Student: What surface does this nanobody cover on its target, a DNA replication complex GINS family protein from an unclassified Vulcanisaeta?

The target is: MLEVLIKRGVASLLDEDKIGSEEILKRVWLENRAPSELRELPRDFYVRARLSMVGGDQRSVRIYAQQLRELAQLRLRKILTLLAVNPGIADSRDFLDKLTIEEEELVKSIAPIIREFLNAVVGLQ

The starting binder is: QVQLVESGGGLVQAGGSLRLSCAASGYTSSILQIGWFRQAPGKEREGVAAMIISVGEPLYADSVKGRFTISRDKGKNTVYLQMDSLKPEDTATYYCAAYIQTSDGGLKLQWGQGTQVTVSS

Computed backbone of the complex, before any changes:
Amino acid sequence: MLEVLIKRGVASLLDEDKIGSEEILKRVWLENRAPSELRELPRDFYVRARLSMVGGDQRSVRIYAQQLRELAQLRLRKILTLLAVNPGIADSRDFLDKLTIEEEELVKSIAPIIREFLNAVVGLQ
Amino acid sequence: QVQLVESGGGLVQAGGSLRLSCAASGYTSSILQIGWFRQAPGKEREGVAAMIISVGEPLYADSVKGRFTISRDKGKNTVYLQMDSLKPEDTATYYCAAYIQTSDGGLKLQWGQGTQVTVSS
């Protein structure tokens, strides 16, 4: 796994693949710009963000991680709201194409649970 | 902490222009991003324009791109929104907003009180 190799110092992330704090702040703004719309992120965005923290000083990494957490939580709130309204979006390519790998795995794990819950509430089999 | 004060709102005819100002005071070195949101009656508050302080990069909503220009007076900690070619749909309360790094390492979105912009047809 490239992430493991970078953390062990065997490989490094190319500069054009690194995600700066300004890009995270831009993505936070985009999510806040239209609170009801989920913006597209590249599928490897969180992986590249985590790898971009490798080798940073402690304070800078802490600040960066908090900015990244803000972005992820804004997106998570939107994803969960959409799933609660219609867990069938987990089958929508248009929706899935907006997600990172981690977010898609989360959606695929949670959507069946939500669907089963809603069916149980109304007594459908 | 950080205080944000808007000015420059008013009534203008469609096709006209206005310039909004946001003066930031207090612990302004904590500001990471500053810009403008707006809210029309019955609608959600939406982002209009912002500037990422570290690189001076402007961000715009698609609906205002090419008509609105955000700029900053670095020496006075003042952010401006030049609004040209105004349309009735630009009518809203405009809020200055800043993303602030708090002392415990968190992020906080700080708001001004708002200024009214009304564009008549």
């Amino acid at each position: 796994m490239l992430e493991v190799l970078i953390k062990r110092g065997v490989a490094s992330l190319l500069d054009e693949d690194k995600i700066g704090s300004e890009e995270i702040l831009k993505r936070v703004w985009l999510e806040n710009r239209a609170p009801s719309e989920l913006r597209e992120l590249p599928r490897d965005f969180y992986v590249r963000a985590r790898l971009s923290m490798v080798g940073g000083d402690q304070r800078s990494v802490r600040i960066y991680a908090q900015q990244l957490r803000e972005l992820a939580q804004l997106r998570l709130r939107k994803i969960l709201t959409l799933l609660a309204v219609n867990p069938g979006i987990a089958d929508s390519r248009d929706f899935l194409d907006k997600l990172t790998i981690e977010e898609e795995e989360l959606v695929k794990s949670i959507a069946p649970i939500i669907r089963e819950f809603l069916n149980a509430v109304v007594g459908l089999q | 902490q950080v205080q944000l004060v808007e000015s420059g709102g008013g009534l203008v005819q469609a096709g006209g222009s206005l310039r909004l100002s946001c003066a930031a005071s207090g612990y302004t070195s904590s500001i990471l991003q500053i810009g403008w949101f707006r809210q029309a009656p019955g609608k959600e508050r939406e982002g209009v324009a912002a500037m990422i302080i570290s690189v001076g990069e402007p961000l715009y909503a698609d609906s205002v791109k090419g008509r609105f220009t955000i700029s900053r007076d670095k020496g006075k900690n003042t952010v401006y929104l030049q609004m040209d070619s105004l349309k009735p749909e630009d009518t809203a309360t405009y809020y200055c907003a800043a993303y602030i790094q708090t002392s415990d390492g968190g992020l906080k979105l700080q708001w001004g009180q708002g200024t009214q912009v009304t564009v008549s047809s």

Tutor: It covers a mostly helical patch, where the target's L25, V28, W29 and I63 lie among polar residues such as E22, K26, Q67 and E70. Numbering is sequential along each chain, not an antibody scheme. These structures and binding effects, however plausible, are computed rather than measured.

Student: What does L107A, in CDR3, do to binding?

Tutor: The predicted effect is negative. Leucine rests against the target's Q67 and E70, and with alanine no reliable binding pose emerges. A methyl group is probably too short to reach them. The starting binder remains the current lead.

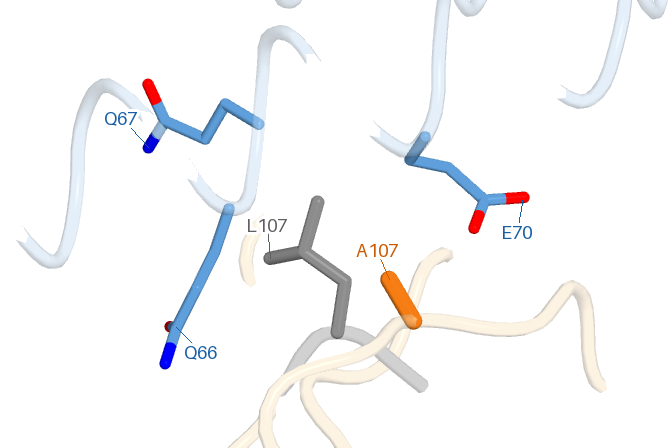
L107A beside target Q66, Q67 and E70, with the old side chain gray, the new one orange and target residues blue. Each close-up shows one of several predicted models, with close polar atoms joined by dashes; the text counts only contacts that most of the models share.

Student: Imagine the current lead with A50L and L59W in CDR2 and Q101G in CDR3. How does affinity compare?

Tutor: It is predicted to be lower. Beforehand, A50 touches target W29, L59 touches target K26 and W29, and Q101 meets target I63. Afterwards, the binder's placement is uncertain. Crowding around W29 or lost packing at I63 could be responsible.

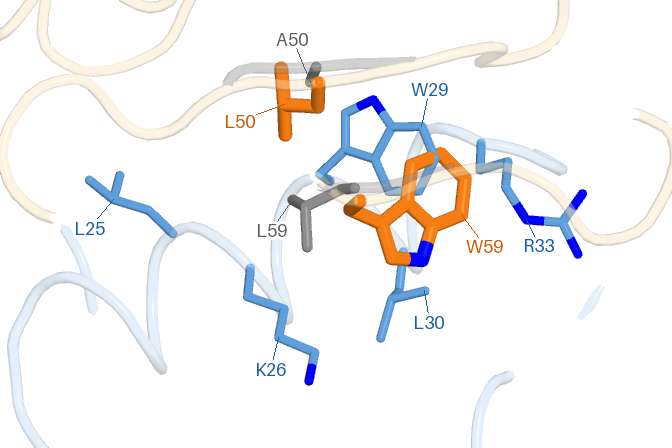
L59W and A50L, laid onto the earlier pose, near target K26, W29 and R33.

Student: Does G105S, in CDR3, make the binder less effective?

Tutor: No, it is predicted to be more effective and becomes the current lead. Glycine grazes target Q66, while serine has no consistent partner. However, binder Q101 gains hydrogen bonds to target Q66 and Q67, so replacing flexible glycine may help indirectly by shaping the loop.

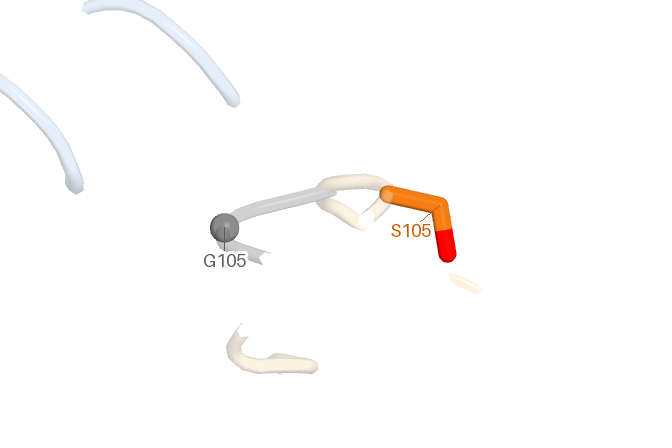
G105S, with the old binder laid onto the new pose.

Student: Can L32N, in CDR1, be regarded as beneficial?

Tutor: Yes, modelled binding improves, and the swap is kept. Both leucine and the more polar asparagine lie against target L25, while binder I52 loses contact with target K26. These contacts don't explain the gain.

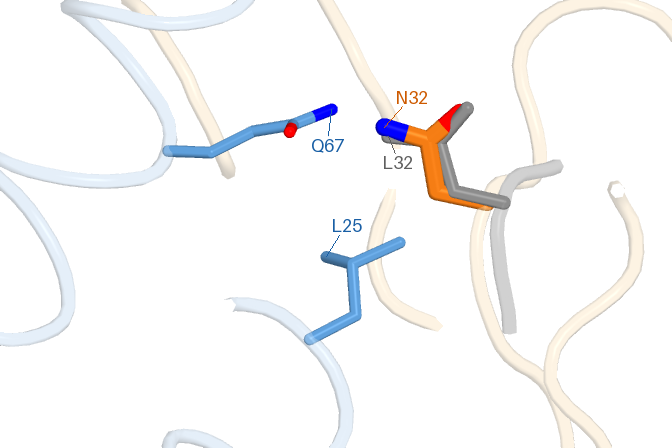
L32N beside target L25 and Q67.

Student: Is V55K, in CDR2, tolerated without loss of affinity?

Tutor: No, predicted affinity falls, so valine stays. Either side chain sits against target E22, but lysine forms no salt bridge despite its opposite charge. Compact valine may fit there at less cost than a long, flexible chain.

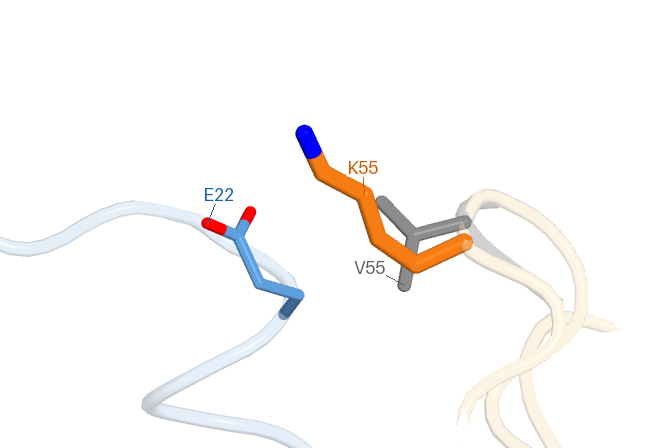
V55K beside target E22.

Student: Is binding worse or better with N32Q in CDR1 plus Q101I and S103P in CDR3?

Tutor: Neither: it is predicted to be about the same, and the current lead stands. Binder Q32 still touches target L25 and adds a hydrogen bond to target Q67. I101 keeps target I63 but loses glutamine's bonds to Q66 and Q67, and P103 loses serine's backbone bond to Q66. Elsewhere, binder I52 regains target K26, and target R33 gains packing from binder A61 and a salt bridge from D62. Gains and losses may cancel.

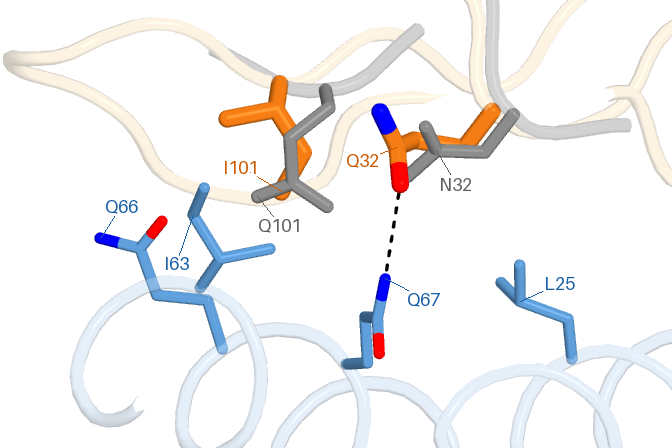
Q101I and N32Q near target L25, I63, Q66 and Q67.

Student: What's the effect of V55K together with Y99T and L107E in CDR3?

Tutor: Strongly negative, by prediction, so none is kept. In the current lead, Y99 lies against target V28 and E70 and hydrogen-bonds to target N32 and E70, while V55 meets target E22 and L107 meets target Q67 and E70. The new design has no dependable pose. Losing the aromatic ring and putting a negative charge near E70 are both plausible causes.

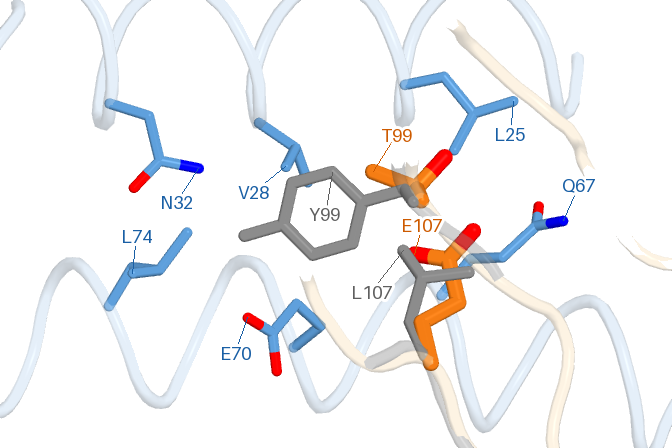
Y99T and L107E, laid onto the earlier pose, near target V28, N32, Q67 and E70.

Student: Suppose a design differs from the current lead only by E57Q, in CDR2. How does its affinity compare?

Tutor: Computed affinity is lower, so glutamate stays. It only brushes target K26, and glutamine brushes both E22 and K26, with binder I52 regaining K26. Removing the charge may weaken an attraction to that lysine, which needs no close contact.

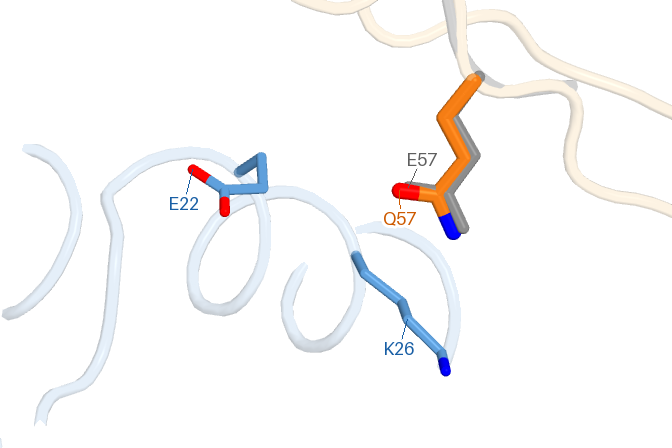
E57Q near target E22 and K26.

Student: Do L59E in CDR2 and Y99D and D104N in CDR3 make the binder less effective?

Tutor: Yes, far less in the prediction, and they are dropped. L59 covers target K26 and W29, Y99 engages target V28, N32 and E70, and D104 skims target Q66. After the swaps, the binder cannot be placed with confidence. Burying carboxylates against W29 or beside E70 is probably costly, though no swap is isolated.

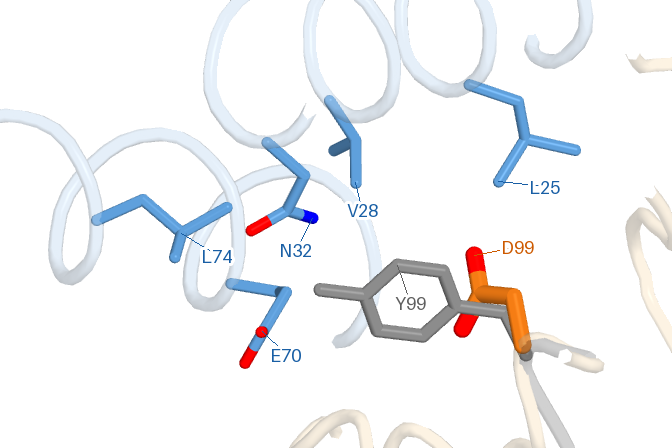
Y99D, laid onto the earlier pose, near target V28, N32 and E70.

Student: Is S103G, in CDR3, beneficial?

Tutor: No, it is predicted to be inconsequential, and serine stays. The backbone hydrogen bond to target Q66 persists, and glycine adds one to target R62. Bonding through the backbone may explain why the side chain is dispensable.

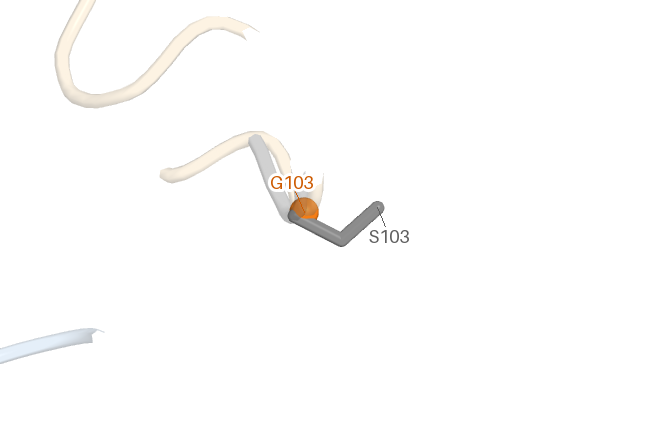
S103G in close-up.

Student: Does the binder tolerate N32R, Y99I and S103H together?

Tutor: No, expected affinity drops sharply, and the current lead stands. The original residues touch target L25 from position 32, target V28, N32 and E70 from 99, and target Q66 from 103. Their replacements yield no trustworthy pose. Isoleucine lacks tyrosine's ring and hydroxyl, which may matter, but the bulkier arginine and histidine could also interfere.

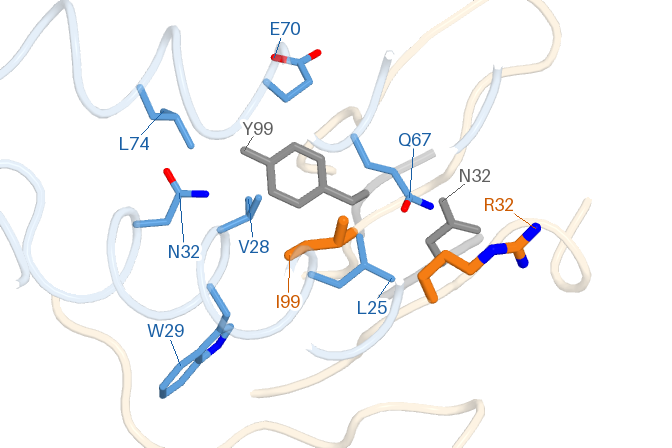
Y99I and N32R near target L25, V28, W29, N32 and E70.

Student: Is binding worse or better with I52V, in CDR2?

Tutor: Far worse, as modelled, so isoleucine stays. It nestles against target E22 and L25, whereas valine leaves the binder's position unresolved. Valine is just one carbon smaller, which suggests that this spot needs isoleucine's full reach.

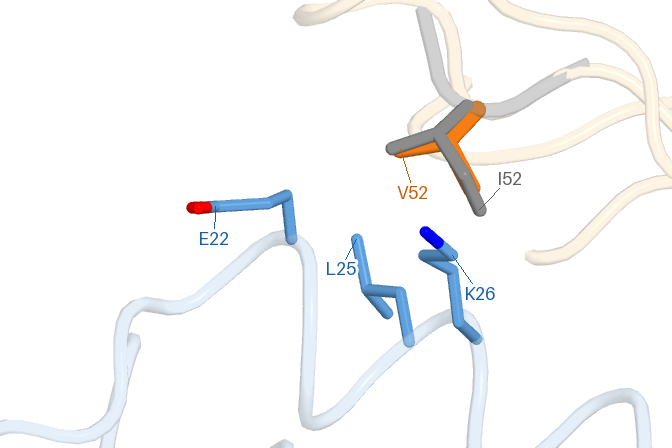
I52V beside target E22, L25 and K26.

Student: What's the effect of S54H, in CDR2?

Tutor: Negative, by prediction, so it is set aside. Serine lightly touches target E22, and histidine finds no lasting partner. Binder N32 also loses target L25, while I52 regains target K26. The larger ring may shift how the loops sit.

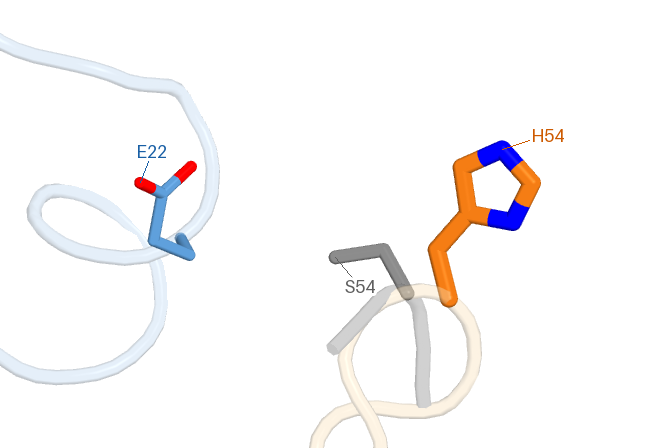
S54H near target E22.

Student: Imagine the current lead with Q33V in CDR1 and Q101T and G106A in CDR3. How does affinity compare?

Tutor: Predicted affinity is higher, making this the current lead. Q33 hydrogen-bonds to the backbone of target L25 and touches W29, whereas valine lies against L25. T101 keeps target I63 without the bonds to Q66 and Q67, and position 106 still just grazes Q66. Binder F37 gains target W29, and target K26 gains packing from I52 and a salt bridge from E57. Meanwhile, I52 loses target L25 and Y99 loses target E70. The interface seems to resettle, and no single swap can take the credit.

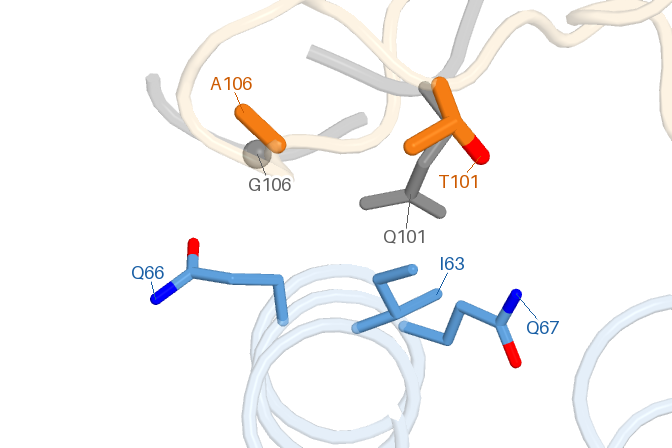
Q101T and G106A near target I63, Q66 and Q67.

Student: Do G56S in CDR2 and S105Y and L109I in CDR3 make the binder less effective?

Tutor: No, it is predicted to be more effective, and all are kept. In the current lead, S105 now touches target R62 and I63, and tyrosine extends that contact to R59. Position 56 still has no stable contact, 109 still skims target N32, and L107 loses target Q67. A broad ring against the arginines and isoleucine plausibly helps, although its contribution isn't isolated.

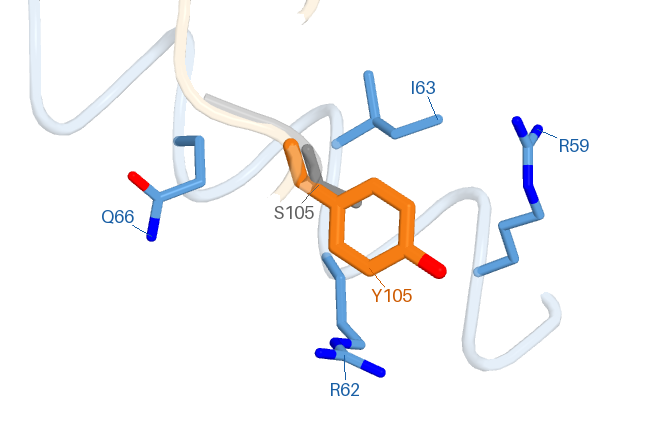
S105Y beside target R59, R62, I63 and Q66.

Student: Which design is best overall?

Tutor: This last one, which carries L32N, Q33V, G56S, Q101T, G105Y, G106A and L109I. It has a confidently modelled interface and is predicted to bind far better than the start.

Its sequence is: QVQLVESGGGLVQAGGSLRLSCAASGYTSSINVIGWFRQAPGKEREGVAAMIISVSEPLYADSVKGRFTISRDKGKNTVYLQMDSLKPEDTATYYCAAYITTSDYALKIQWGQGTQVTVSS

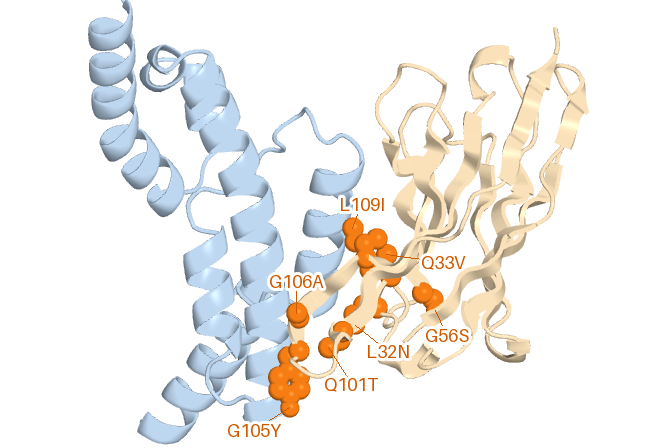
The final complex, with the target pale blue, the binder pale orange and side chains that differ from the start as orange spheres.

Student: So what does this target want from a binder?

Tutor: The predictions favor well-fitted nonpolar side chains along the target's E22, L25, K26 and W29, supplied by binder V33, F37, A50, V55, L59 and especially I52. Polar asparagine suits binder position 32, and glutamate suits 57, near target K26. Framework E44 and the G47 backbone add hydrogen bonds to target S36 and R33, respectively.

In CDR3, they favor tyrosine at 99 against target V28, W29 and N32, and leucine at 107 against target L25, V28 and E70. Threonine at 101 and tyrosine at 105 cover the area around target I63, though both arrive alongside other swaps.

They disfavor shortening I52 or L107, neutralizing E57, and placing lysine at 55 or histidine at 54. Replacing Y99 also looks risky: every design that does so is predicted to bind far worse, although each carries other swaps too.